# Mutating a nanobody against a carrier domain-containing protein

A leucine on a loop near the target's N terminus is the landmark of this site. Beside it, two helical stretches offer a mix of hydrophobic and charged side chains. The target is a carrier domain-containing protein from Enterobacterales, possibly just one domain of it.

Target sequence: MENNMMPGSALSSDLQLIRGELYAMLAYRLGRKKADIAGRLNLAADLYVDSLDWVEIEIGVAETFGVELKENDVASMQTVDDLLRFLVEALDAQRFNGK

Starting nanobody: QVQLVESGGGLVQAGDSLRLSCAASGRTLILFMMAWFRQAPGKEREFVAAINLADDTTYYADSVRGRFTISKDNAKNTVNLRMNSLKSEDTAIYYCAATRELPSDLSRIRGYISYWGQGTQVTVSS

The two are predicted to dock like this:
Amino acid sequence: MENNMMPGSALSSDLQLIRGELYAMLAYRLGRKKADIAGRLNLAADLYVDSLDWVEIEIGVAETFGVELKENDVASMQTVDDLLRFLVEALDAQRFNGK
Amino acid sequence: QVQLVESGGGLVQAGDSLRLSCAASGRTLILFMMAWFRQAPGKEREFVAAINLADDTTYYADSVRGRFTISKDNAKNTVNLRMNSLKSEDTAIYYCAATRELPSDLSRIRGYISYWGQGTQVTVSS
């Protein structure tokens, strides 16, 4: 799938679109409802993400956003918001560094 | 590479309302919170209000809760502070601020601020 960067430079609209796609991907991969995903939730303690689930999340992030999660990145993440922040920074870096 | 520019300050009477705006430009995708701080003469800069840009959750200092409202306007790329029932104690320079991450504890938001605006003066006469 061609993954266009979010349109424009509008404050928070790109962030919220990326968040929505991330939540949908997490819900799908973890077998949850999208409404049950929230930024403050701890991936391990609240969503019960284990090592097999991390493989699914890594695949989903790559397929949905074109962003690679590495072992060092994963080790530093506790909450869904940590994952969102990493994703947003990776996408911003791709946009800033050009094509 | 983020610029924050405040506007809307001025001289008003106690009891009046005023709206401040903060325009954000540059690499705004990486901004997670925007906030207002204020500094009265001879005092430390203090937290006023904040908004989480990912989910629109808002936060207020106790001294302004119920009187001030923070909001965003995506069409104008601004975060606004509507200030109602102004008091002389609200006189200060108001600063827009932004973070690149979500603080785990809102009481520590000051340490997470990556960008500050230049400030806009609000003066409330009695």

All structures and binding effects here are predictions from modelled interfaces, not measurements. Numbering is sequential along each chain, with no antibody scheme. Each step mutates the running best nanobody and is compared with it.

## Step 1: L31T

For this binder, L31T is predicted to hinder binding severely. In CDR1, L31 only brushes target L11 and L15, yet the threonine variant cannot be placed reliably. Such light contact hardly explains the loss, so the leucine may also support its own loop. L31 stays.

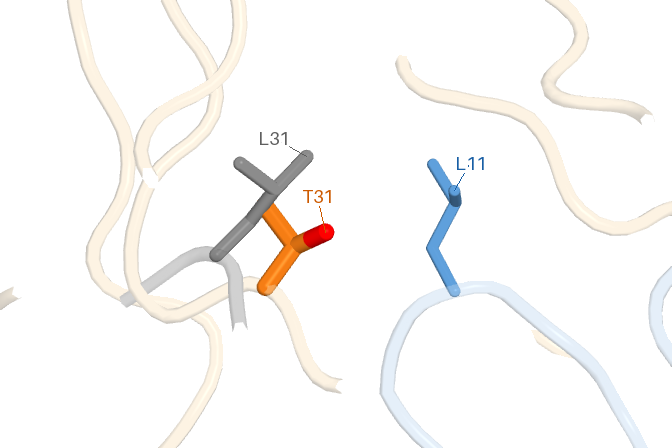
L31T beside target L11, with the old side chain gray, the new one orange and target residues blue. In every panel, a dashed line is a polar contact in that particular model; the text counts only contacts that most of the models share.

## Step 2: F32R

The F32R variant is expected to bind much less strongly. F32, in CDR1, rests against target L15, L84, R85 and V88, while the arginine version has no dependable binding mode. A positive charge probably suits neither the hydrophobic patch nor the neighboring target arginine. It is dropped.

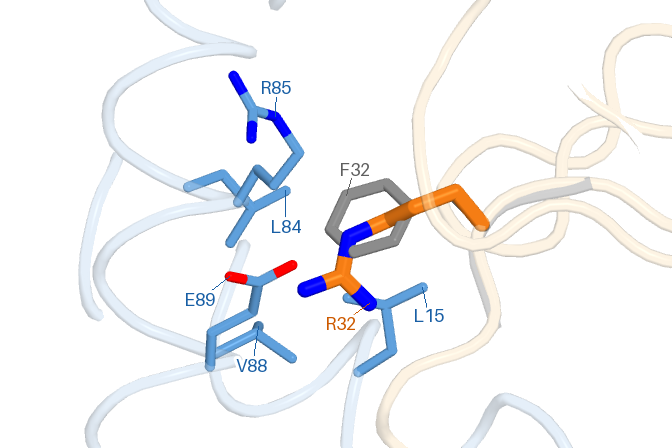
F32R laid onto the earlier design's pose, with target L15, L84, R85, V88 and E89.

## Step 3: L29P

Next is L29P, and the predicted call is reduced binding. L29, in CDR1, nestles against target D14, I18, V88 and D92, whereas proline merely grazes D92, R95 and F96. The loop seems to shift: binder I30 meets target D14 and L15, and binder T28 makes a backbone hydrogen bond with target R95, but binder R27 loses its salt bridge to target D92. L29 stays.

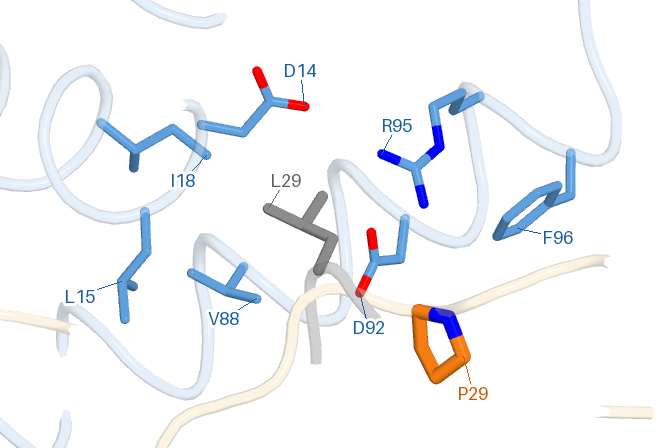
L29P with target D14, L15, I18, V88, D92, R95 and F96.

## Step 4: R100Q

In predicted binding, R100Q makes the binder far inferior to the running best. R100, in CDR3, lightly contacts target R85 and E89, and with glutamine the complex becomes uncertain. Losing a positive charge near target E89 is a plausible cause. R100 stays.

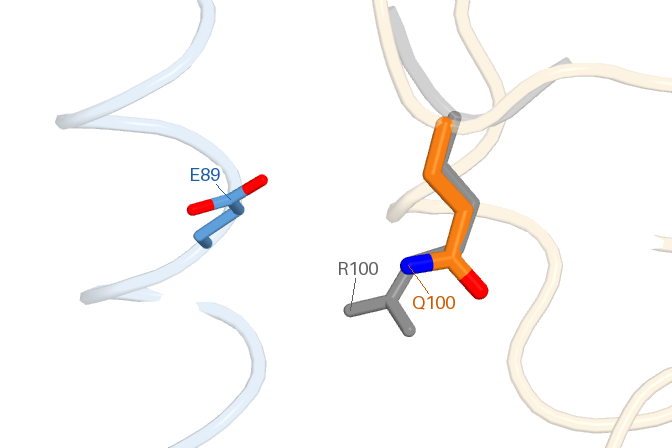
R100Q beside target E89.

## Step 5: L29A

For this binder, L29A is computed to hinder binding badly. The leucine's contacts with target D14, I18, V88 and D92 give way to an unreliable model. Together with proline, this suggests that position 29 needs a long hydrophobic side chain to reach between the helices. It is discarded.

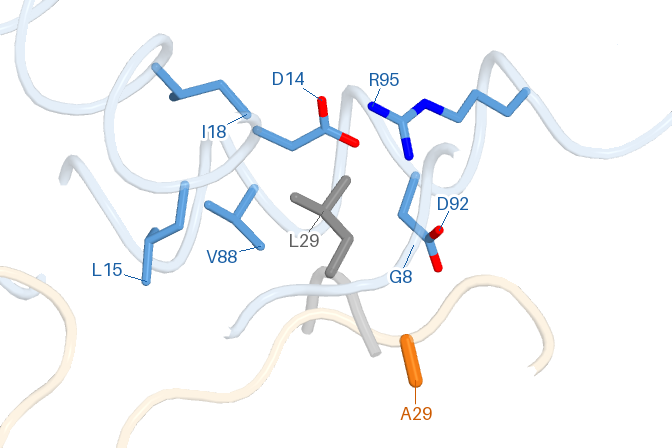
L29A with target G8, D14, L15, I18, V88, D92 and R95.

## Step 6: L31G

The L31G variant is predicted to bind far less strongly. The glancing contacts with target L11 and L15 are replaced by no trustworthy arrangement at all. Threonine and glycine both remove hydrophobic bulk, which fits a structural role for the leucine. L31 again stays.

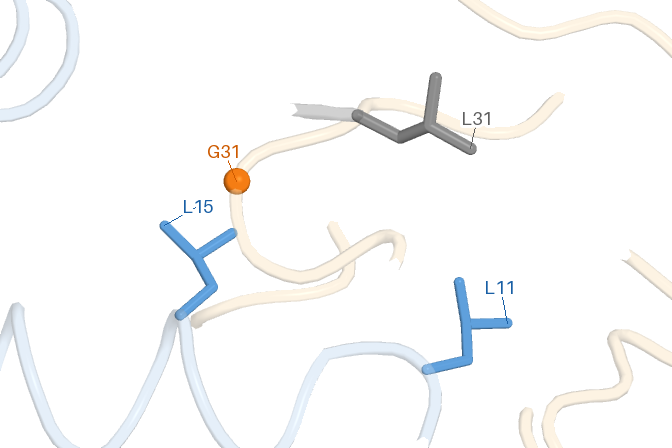
L31G laid onto the earlier design's pose, with target L11 and L15.

## Step 7: L102F

The prediction for L102F is enhanced binding. L102, in CDR3, lies against target D81, and phenylalanine actually touches that residue more lightly. The contacts therefore don't explain the gain. L102F enters the running best.

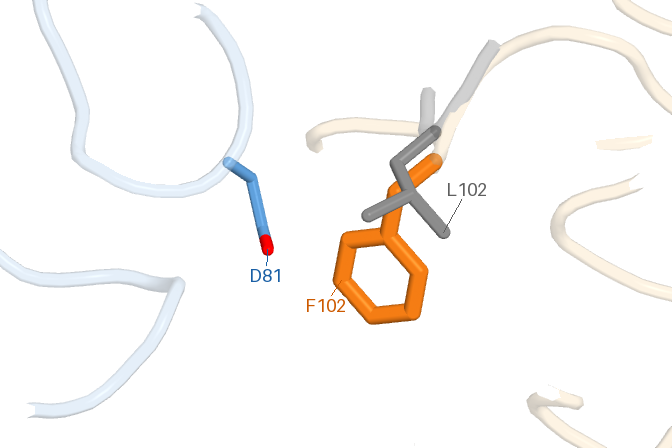
L102F beside target D81.

## Step 8: M33A

M33A leaves the binder inferior to the running best in modelled binding. Neither side chain at this CDR1 position keeps steady contact with the target, so the effect is presumably indirect. Binder N77 gains contact with target A10, but binder T28 and N74 lose hydrogen bonds to target S9 and S13, and binder R100 loses a salt bridge to target E89. The mutation is set aside.

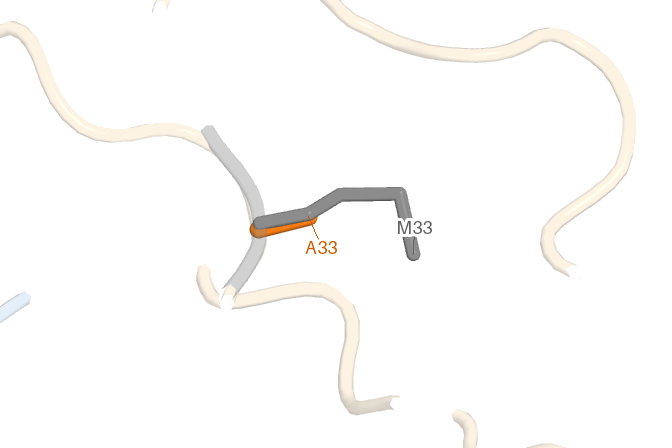
M33A, with no target residue close enough to draw.

## Step 9: D55S and F102A

For this binder, D55S with F102A is predicted to hinder binding greatly. D55, in CDR2, skims target Q16 and R19, and F102 skims target D81. The double mutant has no reliable placement. Either the lost charge or the lost ring could be responsible, and neither mutation is kept.

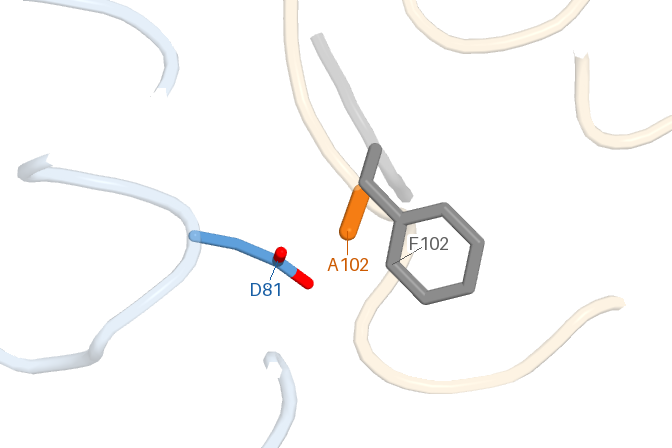
F102A beside target D81.

## Step 10: F32Q

The F32Q variant is expected to bind much more weakly. F32 now leans on target L15 and R85, and glutamine leaves the docking uncertain. Since a neutral polar group also fares badly, arginine's charge was probably not the whole problem. F32Q is dropped.

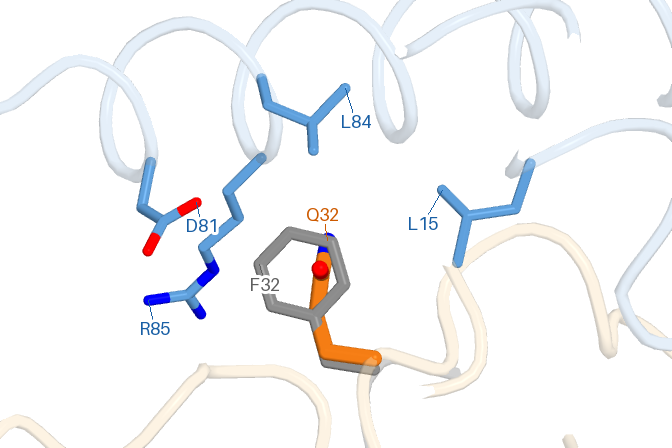
F32Q with target L15, D81, L84 and R85.

## Step 11: R27K

For R27K, the predicted call is sharply reduced binding. R27, in CDR1, forms a salt bridge with target D92 and lies against F96. Lysine keeps the charge but yields no credible complex, suggesting that arginine's reach and flat guanidinium group matter. R27 stays.

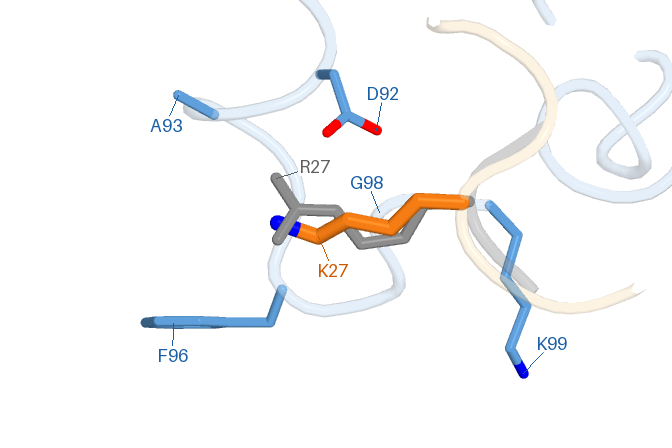
R27K with target D92, A93, F96, G98 and K99.

## Step 12: F32L

In predicted binding, F32L makes the binder superior to the running best. Leucine keeps the ring's contacts with target L15 and R85. Binder L29 adds target L91 and binder N77 adds target A10, although binder E101 loses a salt bridge to target R85. A smaller hydrophobe may let CDR1 settle more snugly. F32L is carried forward.

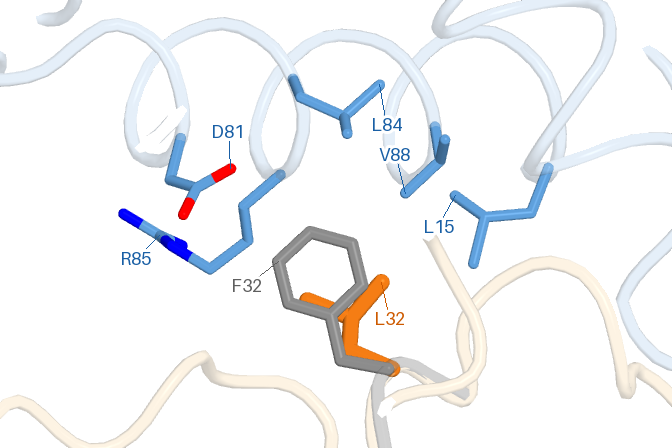
F32L with target L15, D81, L84, R85 and V88.

## Step 13: A54Q

For this binder, A54Q is computed to hinder binding severely. A54, in CDR2, sits against target L15 and makes a backbone hydrogen bond with Q16. The glutamine variant cannot be positioned with confidence, perhaps because this close approach leaves no room for a long polar side chain. A54 stays.

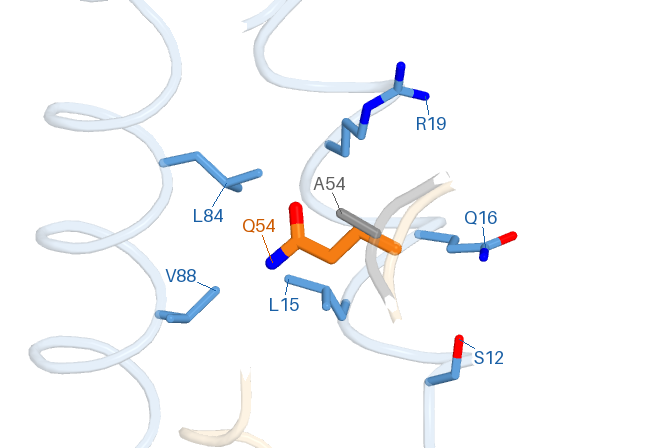
A54Q laid onto the earlier design's pose, with target S12, L15, Q16, R19, L84 and V88.

## Step 14: I30R

The I30R variant is predicted to bind about as strongly. I30, in CDR1, contacts target E89 and D92, and arginine adds salt bridges to both. Binder N74 gains a hydrogen bond to target S12, and binder E101 regains its bridge to target R85.

However, binder L29 loses target V88, and binder L53 and A54 lose backbone hydrogen bonds with target S12 and Q16. The gains and losses apparently cancel, and the running best is unchanged.

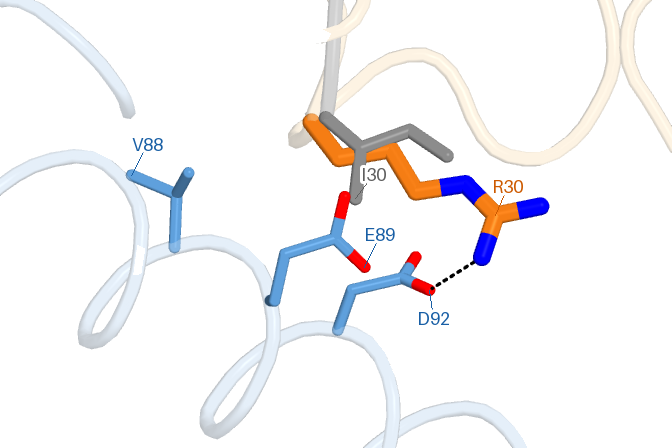
I30R with target V88, E89 and D92.

## Step 15: M34W

With M34W, the prediction is greatly reduced binding. M34, at the end of CDR1, touches target L11, while tryptophan holds no steady target contact. Its bulk seems to displace the loop. Binder T28, L29 and I30 pick up target R95, F96 and L15 respectively, but L29 leaves target D14 and I18, and binder R27 loses its bridge to target D92. M34 stays.

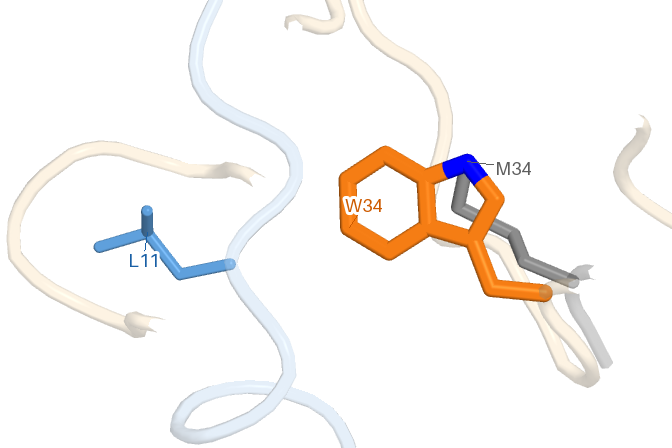
M34W beside target L11.

## Step 16: L32F and A54S

Together, L32F and A54S make the binder far inferior to the running best in computed binding. The restored ring adds target L84 and V88 to its contacts with L15 and R85. Serine still touches target L15 but lacks alanine's backbone hydrogen bond with Q16. Binder L29 also loses target L91, and binder L53 loses its backbone bond with target S12.

The reversion undoes a favorable mutation, but serine's share of the loss is not isolated. Neither is kept.

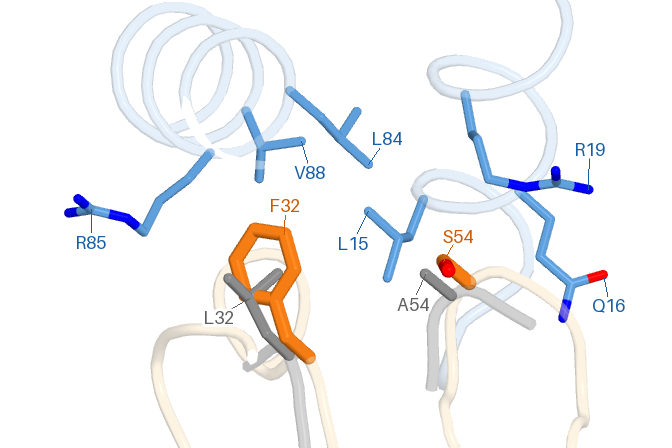
L32F and A54S with target L15, Q16, R19, L84, R85 and V88.

## Step 17: I30H and D55N

For this binder, I30H with D55N is predicted to hinder binding heavily. Beforehand, I30 meets target E89 and D92, and D55 grazes target Q16 and R19. Afterward, no binding mode is dependable. Both variants lacking D55 fare badly, hinting that its charge helps near target R19, but each carries a second mutation. The pair is discarded.

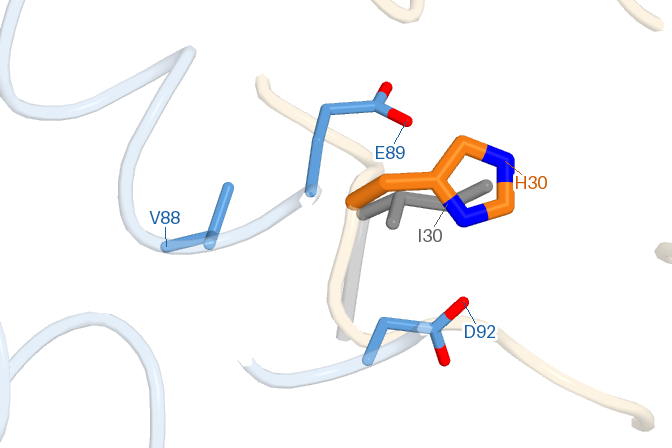
I30H laid onto the earlier design's pose, with target V88, E89 and D92.

## Step 18: L32Y

The L32Y variant is expected to bind far less strongly. Leucine's contacts with target L15 and R85 give way to an uncertain complex. Tyrosine restores the bulk of a ring and adds a hydroxyl, which this largely nonpolar patch probably accommodates poorly. L32 stays.

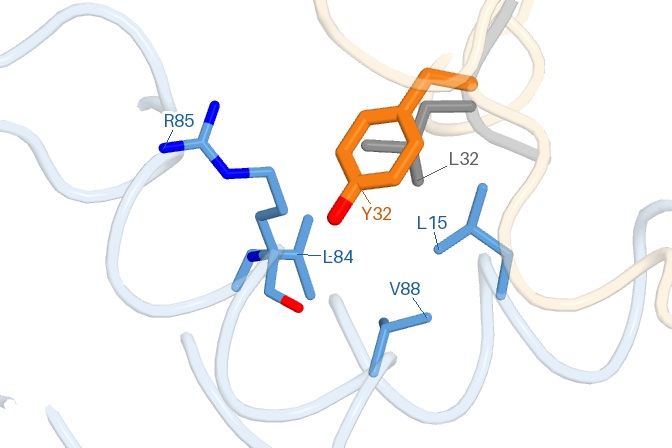
L32Y with target L15, L84, R85 and V88.

## Step 19: I30V and M33A

For I30V with M33A, the predicted call is enhanced binding. Valine keeps isoleucine's contacts with target E89 and D92, and position 33 still has no steady target partner. Binder K72 gains a hydrogen bond to target S12, binder E101 bridges to target R85, and binder F102 also reaches R85, while binder N77 loses target A10.

M33A alone was unfavorable in an earlier background and I30V is never tested alone, so the credit belongs to the pair. Both are kept.

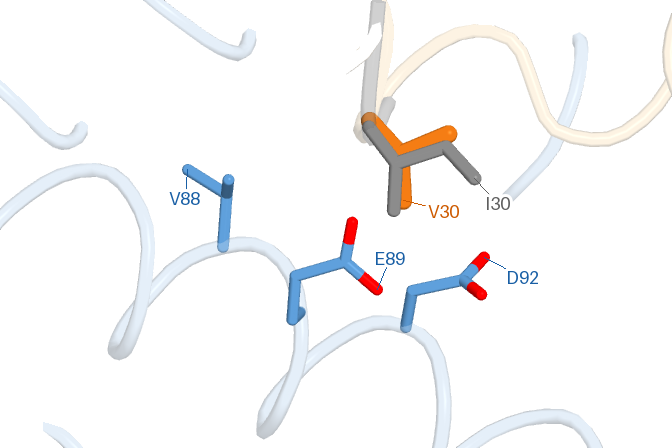
I30V with target V88, E89 and D92.

## The final design and what the target wants

The best design overall carries I30V, F32L, M33A and L102F. It is predicted to bind far better than the start, with a confidently modelled interface.

Final nanobody: QVQLVESGGGLVQAGDSLRLSCAASGRTLVLLAMAWFRQAPGKEREFVAAINLADDTTYYADSVRGRFTISKDNAKNTVNLRMNSLKSEDTAIYYCAATREFPSDLSRIRGYISYWGQGTQVTVSS

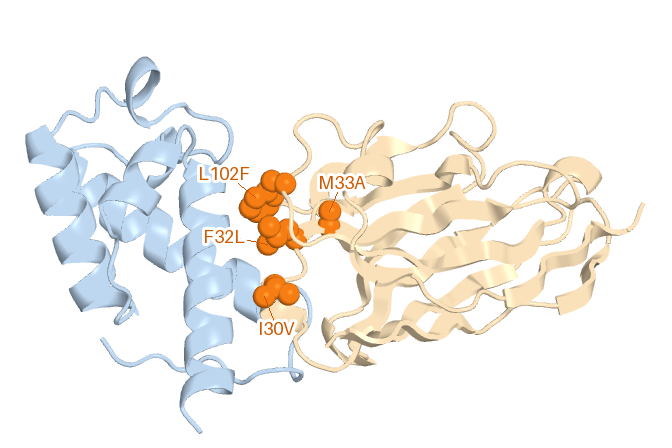
The whole final complex, with the target pale blue, the binder pale orange and side chains that differ from the start as orange spheres.

The predictions favor a hydrophobic CDR1. Binder L29 spans target D14, I18, V88, L91 and D92, binder L31 and M34 help surround target L11, and binder L32 meets target L15 and R85. At position 32, leucine is preferred to phenylalanine, and both to arginine, glutamine or tyrosine.

Around this core, the models favor arginine at binder positions 27 and 100, facing target D92 and E89, and phenylalanine at 102, near target D81, L84 and R85. A small residue at 54 appears to suit CDR2's close approach to target L15, Q16 and R19. Valine at 30 is favored together with alanine at 33, and D55 is prudent to keep, though untested alone.

The predictions argue against shrinking L29 or L31, enlarging A54 or M34, and treating lysine as a stand-in for R27. Extra contacts alone are no reason to expect tighter binding here, especially when CDR1 or CDR2 gives up its existing hold to make them.